# Side-chain substitutions in a nanobody against a Cohnella S-layer protein

The target is an S-layer homology domain-containing protein from Cohnella.

Target sequence: MTREQLREQLVVLLYRYVQHNNRDITVTGDLSGFTDKDKIYDWANGSMKWAVGKGLISGIGNEMLDPSGTATRAEIAAILMRFLIGQDFI

Starting nanobody, numbered sequentially along the chain: QVQLVESGGGLVQAGGSLRLSCAASGSISDILGIGWYRQAPGKQRELVAAIAIFDIIVYADSVKGRFTLSRDNAKNTVYLQMNSLKPEDTAVYYCNVKDNRDYWGQGTQVTVSS

Structure prediction before any mutation:
């Protein structure tokens, strides 16, 4: 990728799609187990909670989300796969 | 408003190949995904393959290595090349575009005889 793709930016994009299509955005995950949860930008906090609750992301290990970290291509593909599968069951 | 037209379905023997096309009319820029889903009788619709944001292509495990999704931006068309077809691939195949809304084609039947 020629542009840095932050993990929280990807999550916000997916959240906005779900919200715009009047799909269920009421799911929220518990971030209390992640030591870096306070590093989430305010504009991404709700979306990150949603993504964890939906199982789209589960952290990068060591109790970390790394919200401003660059997502690998493999990580992005896995998130998108889970997302696209989930959007067809409703 | 986007309209999607699928073509290329039909009857084929196991081991054979088919190529599905989905032509889109209207604006489809900045999409989250464009690709194919399928639904067999009595089953839920399932993802087959999609070109998602950042040009990442995802495949369902059941088709990986056998199906290839490609895109012709000049023609606003996506193609699904289906090789080594199995009876389990029998389904109605639907083109789908996810942008601000979900758009679905009418479906094209693929039947793989044993």
């Amino acid at each position: 990728m020629t542009r840095e793709q932050l993990r929280e930016q990807l999550v916000v994009l997916l959240y906005r799609y779900v919200q715009h299509n009047n799909r269920d955005i009421t799911v929220t995950g518990d971030l209390s187990g992640f030591t870096d949860k306070d590093k989430i930008y305010d504009w991404a906090n709700g979306s990150m909670k949603w993504a964890v609750g939906k199982g789209l992301i589960s952290g990068i290990g060591n109790e970390m989300l790394d919200p401003s970290g660059t997502a690998t291509r493999a990580e992005i593909a896995a998130i998108l796969m889970r997302f696209l599968i989930g959007q067809d069951f409703i | 408003q986007v309209q999607l037209v699928e073509s290329g379905g039909g009857l084929v023997q196991a081991g054979g190949s088919l190529r599905l096309s989905c032509a889109a009319s209207g604006s489809i820029s900045d999409i989250l995904g464009i690709g194919w889903y399928r639904q067999a009788p009595g089953k839920q619709r399932e993802l087959v393959a999609a070109i998602a944001i950042f040009d990442i292509i995802v495949y369902a495990d059941s088709v990986k290595g056998r199906f290839t999704l490609s895109r012709d931006n000049a023609k606003n068309t996506v193609y699904l090349q289906m090789n080594s077809l199995k009876p389990e691939d029998t389904a109605v195949y639907y083109c789908n575009v996810k942008d601000n809304r979900d758009y679905w084609g009418q479906g094209t039947q693929v039947t793989v005889s044993s």

All structures and binding effects described here are predicted by computation, not measured.

## 1. Y59F/K98G/R101D

Computationally, the Y59F/K98G/R101D candidate binds far less favorably than its parent, the starting design, and is set aside. It cannot be placed reliably on the target. In the parent, Lys98 of CDR3 lies against target Tyr17 and Leu84, whereas binder Tyr59 and Arg101 only graze the surface. Losing the long lysine side chain is a plausible cause, though it is not tested separately.

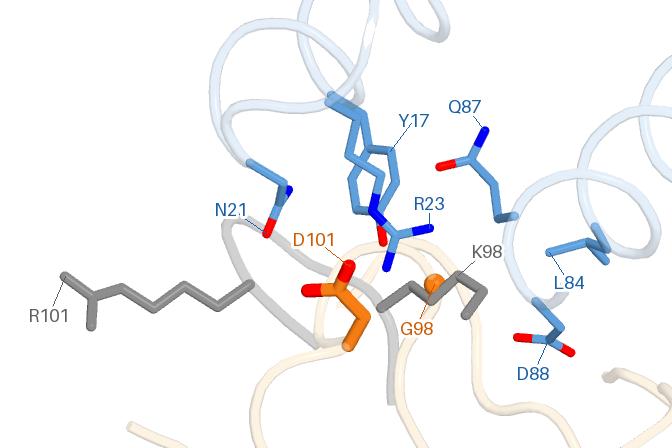
K98G and R101D, overlaid on the parent's pose near target Tyr17, Asn21 and Leu84, with old side chains gray, new ones orange and target residues blue. Dashes in these pictures mark polar contacts in a single prediction; the text counts only contacts that most of the models share.

## 2. A52Y/V58Q/N100Y

Compared with the parent, A52Y/V58Q/N100Y shows a predicted loss of affinity and is dropped. Its pose is uncertain. In the parent's CDR2, Ala52 meets target Leu80, and Val58 meets target Ala77 and Met81. In CDR3, Asn100 contacts target His20 and Asn21. Bulky rings could crowd these sites, and glutamine may suit the nonpolar patch poorly.

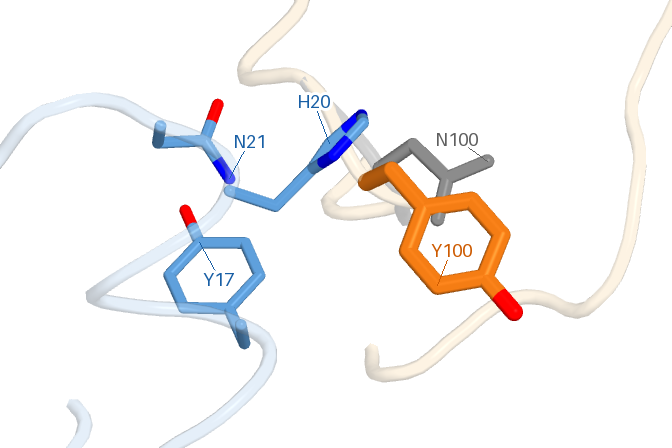
N100Y, overlaid on the parent's pose beside target Tyr17, His20 and Asn21.

## 3. D102N

The model suggests that D102N enhances recognition of the target, and this candidate becomes the parent. In CDR3, Asp102 forms a hydrogen bond with target Tyr17 and a salt bridge with target Arg23. Asn102 gives up the salt bridge but keeps the hydrogen bond, rests against Tyr17 and adds a backbone hydrogen bond with target Asn21. An exposed ion pair is often worth little, and the closer neutral fit seems to outweigh it.

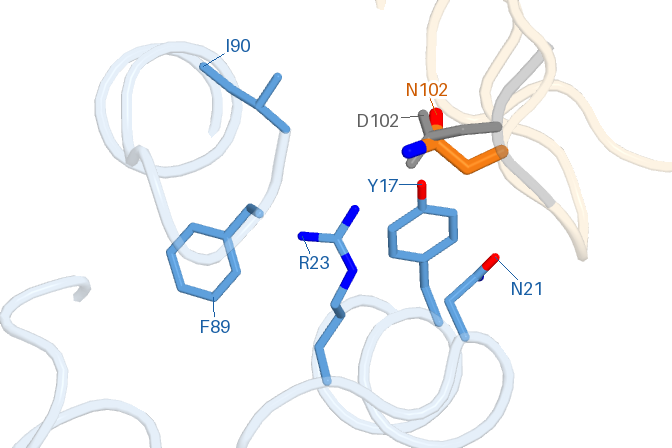
D102N near target Tyr17, Asn21 and Arg23.

## 4. A52V

Where A52V is made, predicted affinity climbs, and the substitution is carried forward. Valine touches target Leu80, as alanine does, but its added methyl groups probably fill the space better. Other contacts appear as well: binder Leu47, Ile53 and Val58 meet target Met81, Ile76 and Ala77, respectively. CDR2 seems to settle more snugly on this hydrophobic helix.

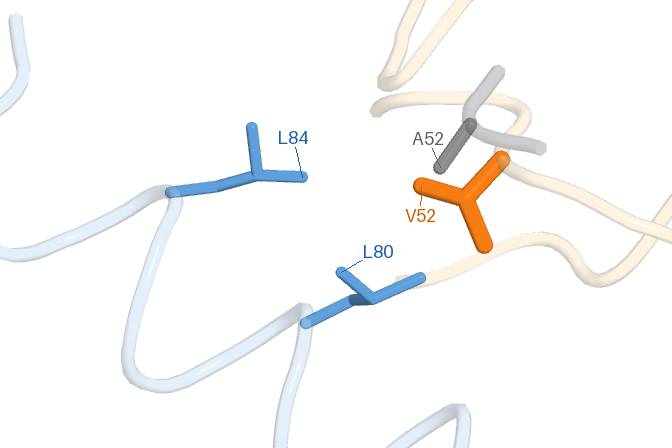
A52V beside target Leu80 and Leu84.

## 5. I56L/K98F/N100H

Predicted affinity for I56L/K98F/N100H goes down sharply, so the parent stays. No dependable pose emerges. The substitutions disturb binder Ile56 against target Arg73, Ile76 and Ala77, binder Lys98 against target Tyr17 and Leu84, and binder Asn100 at target Asn21. Any of these changes in shape could be responsible.

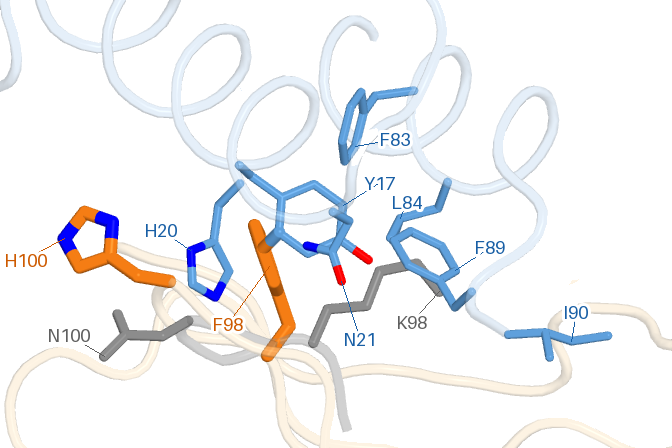
K98F and N100H near target Tyr17, His20, Asn21 and Leu84.

## 6. L32R

In the computation, L32R binds far less favorably than the parent and is rejected. Leu32 of CDR1 nestles among target Leu13, Leu14 and Tyr17, whereas the arginine candidate finds no clear binding position. Burying a long, charged side chain in this largely nonpolar site is probably too costly.

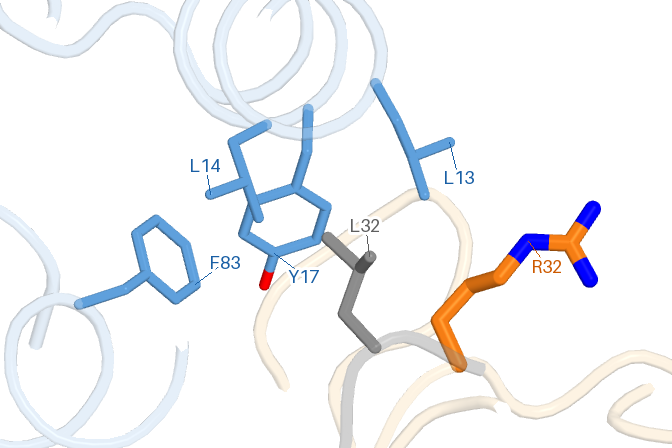
L32R among target Leu13, Leu14, Tyr17 and Phe83.

## 7. L32I/D99E/R101G

Relative to the parent, L32I/D99E/R101G shows a predicted gain in affinity, and all three substitutions are kept. Binder Ile32 retains leucine's partners and also reaches target Phe83. CDR3 positions 99 and 101 remain peripheral, while binder Lys98 gains a hydrogen bond to the backbone of target Phe89. Better hydrophobic fit is a reasonable explanation, but a change in loop conformation could also contribute.

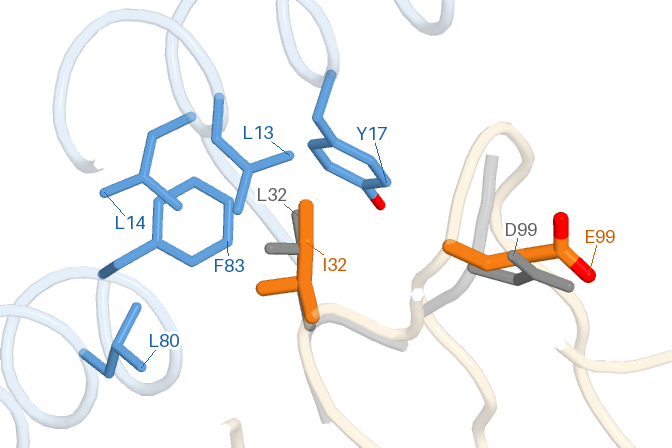
L32I and D99E, with target Leu13, Leu14, Tyr17 and Phe83.

## 8. V58W

The model suggests that V58W severely hinders recognition, and the parent is retained. Binder Val58 covers target Ala77 and Met81, whereas tryptophan leaves Ala77 and extends over Met81 and Ile85. Binder Leu47 loses its contacts with those last two residues, and binder Ile53 loses target Ile76. Despite new contacts elsewhere, the large ring appears to displace packing that already works well.

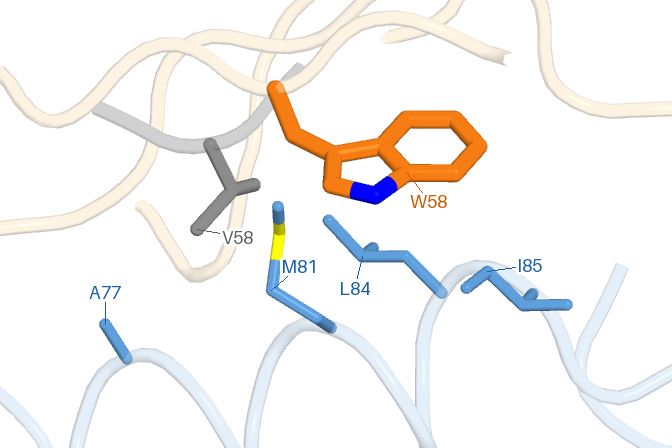
V58W beside target Ala77, Met81 and Ile85.

## 9. F54Y/K98E/E99Q

With F54Y/K98E/E99Q, predicted affinity falls steeply, and none of the three is kept. In CDR2, Tyr54 adds a hydrogen bond to target Gln5 and loses contact with target Glu4, while binder Gln99 stays peripheral. Binder Glu98 hydrogen-bonds to target Tyr17 and pairs with Arg23, but abandons lysine's contacts with Leu84 and the Phe89 backbone. The binder's framework also loses contacts with target Gln87 and Ile90. The new polar bonds apparently fail to compensate.

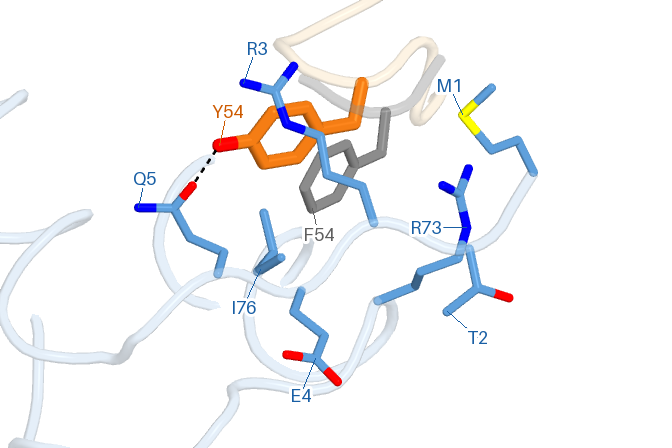
F54Y near target Arg3, Glu4, Gln5 and Ile76.

## 10. E99R

Predicted affinity for E99R stays about the same, and the parent is unchanged. Either side chain only brushes target Tyr17, which may explain why reversing the charge matters so little. The hydrogen bond from binder Lys98 to target Phe89 disappears without evident cost.

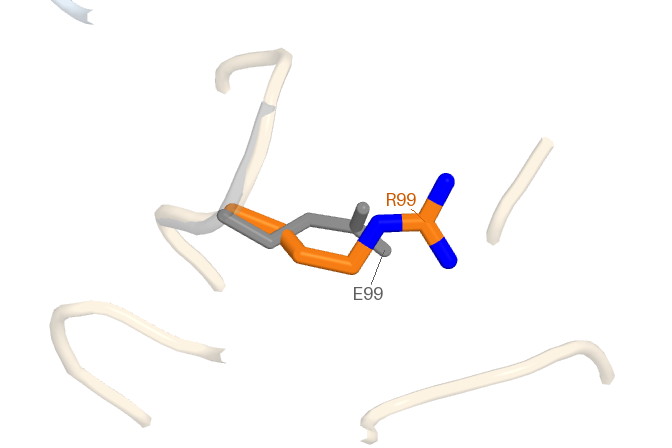
E99R, with no target residue close enough to draw.

## 11. Y59R

Computationally, Y59R binds comparably to the parent and is not adopted. This CDR2 position skims target Met81 as either tyrosine or arginine, so the ring seems to contribute little. Binder Lys98 again loses its bond to target Phe89.

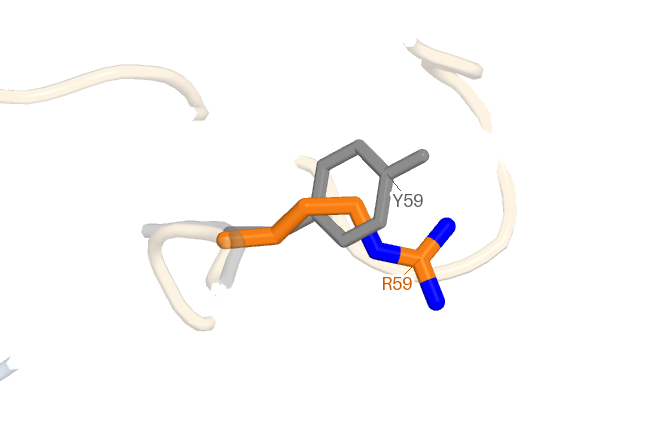
Y59R, with no target residue near enough to show.

## 12. Y59M/K98S/N102G

Against the parent, Y59M/K98S/N102G shows a large predicted loss of affinity and is discarded. Binder Met59 remains at the margin. Ser98 scarcely reaches target Tyr17 and Leu84, and Gly102 forfeits asparagine's hydrogen bond and packing with Tyr17. Framework contacts with target Gln87 and Ile90 also vanish. Although binder Glu99 now meets Tyr17, trimming the two CDR3 side chains probably removes too much support.

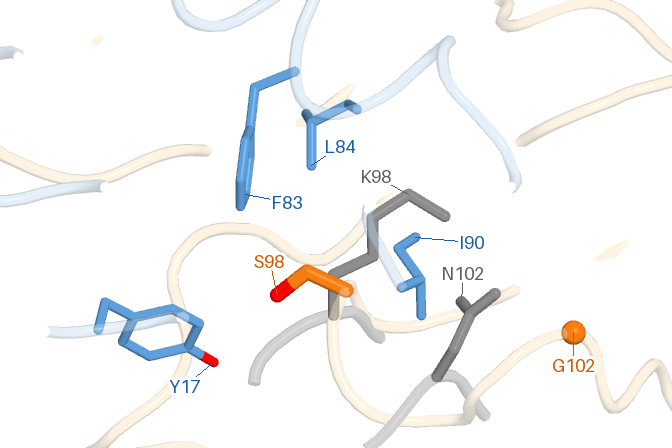
K98S and N102G near target Tyr17, Leu84 and Ile90, with the parent overlaid on the new pose.

## 13. A50Y/D55G/Y59K

The model suggests that A50Y/D55G/Y59K greatly hinders recognition, so the parent stands. No trustworthy complex is obtained. The original CDR2 residues touch the target only lightly, at Leu84, Arg73 and Met81 respectively, so lost contacts do not explain the result. Crowding by Tyr50 or a loop loosened by Gly55 is possible.

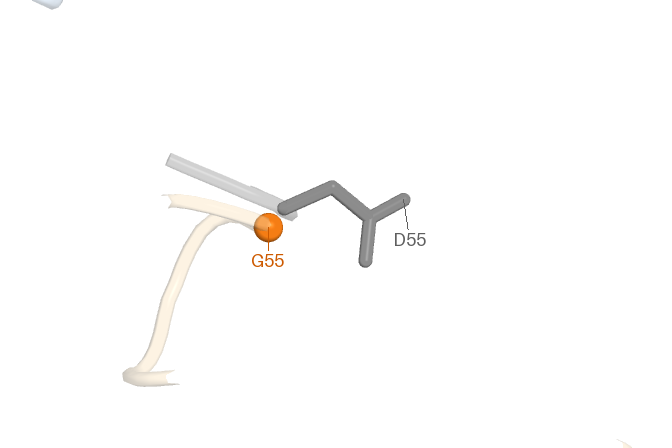
D55G, with no target residue within drawing distance.

## 14. F54Y

Where F54Y is made alone, predicted affinity is essentially preserved, and the parent stays. Tyrosine loses target Glu4 but keeps Arg3, Gln5, Ile76 and the backbone hydrogen bond with Arg73. Together with the tolerance of binder position 99, this points to K98E as the likely liability in candidate 9.

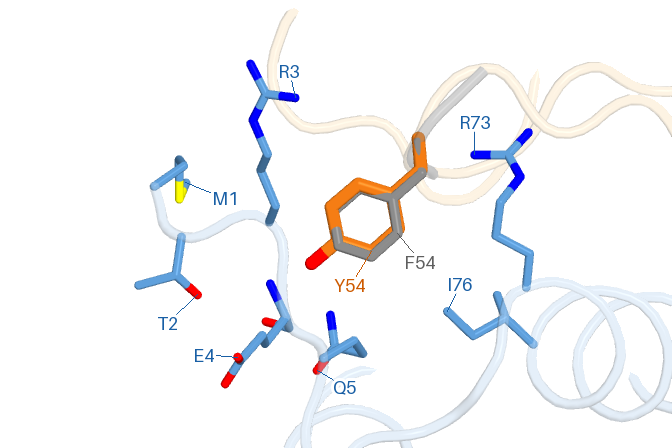
F54Y beside target Arg3, Gln5, Arg73 and Ile76.

## 15. Y59D

Predicted affinity for Y59D holds roughly level, and the substitution is not kept. Aspartate, like tyrosine, hardly meets target Met81, and the bond between binder Lys98 and target Phe89 again lapses. Tolerance of either charge suggests that position 59 faces mostly solvent.

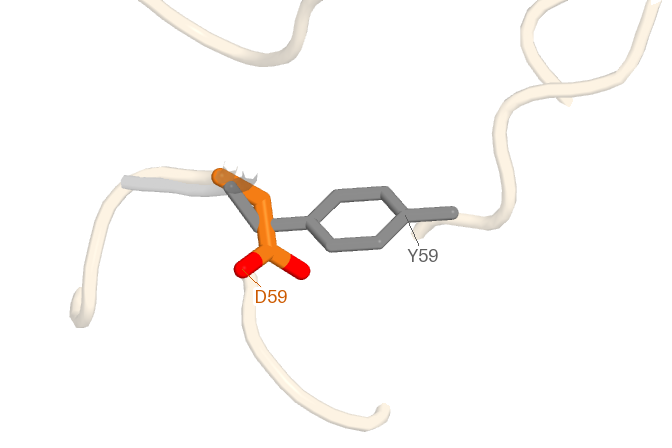
Y59D, with no target residue close enough to appear.

## 16. I32V/I56L/N100P

In the computation, I32V/I56L/N100P binds much less favorably than the parent and is dropped. Its placement is unresolved. Valine shortens the binder side chain lying against target Leu13, Leu14, Tyr17 and Phe83, leucine alters the branching beside target Ile76, and proline may disrupt the backbone hydrogen bond with target Asn21. Candidate 5 also changes binder positions 56 and 100, but neither is isolated.

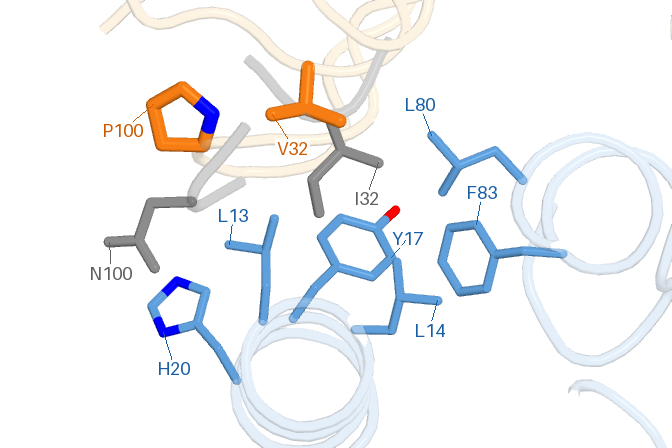
I32V and N100P, overlaid on the parent's pose near target Leu13, Tyr17, His20 and Phe83.

## 17. I31A/G33S/F54H

Compared with the parent, I31A/G33S/F54H shows a predicted gain in affinity and is adopted. In CDR1, position 31 makes no lasting contact before or after, while Ser33 meets target Leu84, which glycine does not. Binder His54 gives up target Glu4 and Ile76, keeps Arg3 and Arg73, and hydrogen-bonds to Gln5. Binder Ile53 trades target Leu80 for Leu13, Ile32 loses target Leu14, and Lys98 gains target Phe83. Filling a small gap and offering a polar ring to polar neighbors may both help, but their shares are unknown.

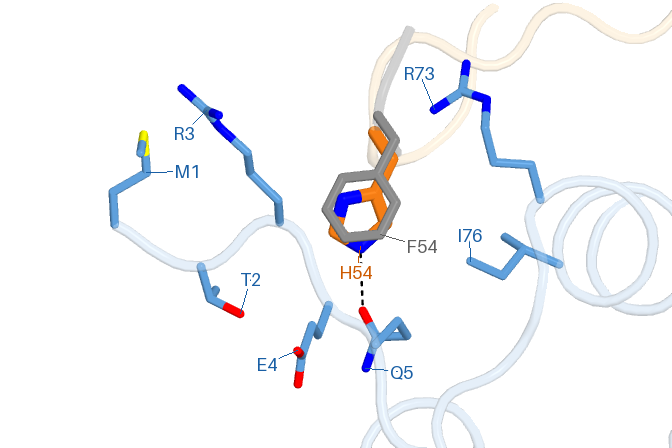
F54H near target Arg3, Gln5 and Arg73.

## What the predictions favor

Candidate 17 is the best design overall, predicted with a confident interface to bind far better than the start. It carries I31A/L32I/G33S/A52V/F54H/D99E/R101G/D102N.

Final sequence: QVQLVESGGGLVQAGGSLRLSCAASGSISDAISIGWYRQAPGKQRELVAAIVIHDIIVYADSVKGRFTLSRDNAKNTVYLQMNSLKPEDTAVYYCNVKENGNYWGQGTQVTVSS

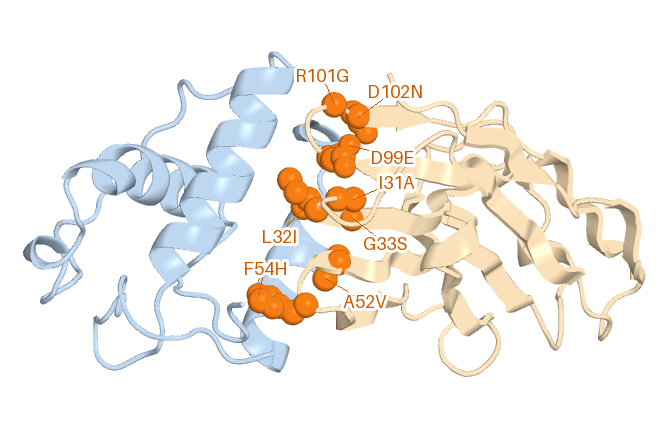
The final complex, with the target pale blue, the binder pale orange and side chains that differ from the start as orange spheres.

The predictions favor modest aliphatic side chains against the target's helices. Binder Ile32 suits target Leu13 and Tyr17, while binder Leu47, Val52, Ile53, Ile56 and Val58 cover the face running from target Arg73 to Ile85. The small Ser33 fits beside target Leu84.

Around this core, the favored design pairs long or polar side chains with specific partners. Binder Lys98 spans target Tyr17, Phe83 and Leu84, and every candidate replacing it fares much worse, though always with other substitutions. Binder Asn100 and the neutral Asn102 engage target Asn21, with Asn102 also resting on Tyr17. Position 54 accepts several rings, with histidine bonding to target Gln5. Framework Tyr37, Gln44, Arg45 and Trp104 hold the target's C-terminal end, from Leu84 to Ile90.

Binder positions 59 and 99 tolerate either charge. The predictions argue against arginine at 32 and tryptophan at 58 and, less directly, against large rings at 50 and 52, shortening Lys98, or trading established packing for a salt bridge to target Arg23.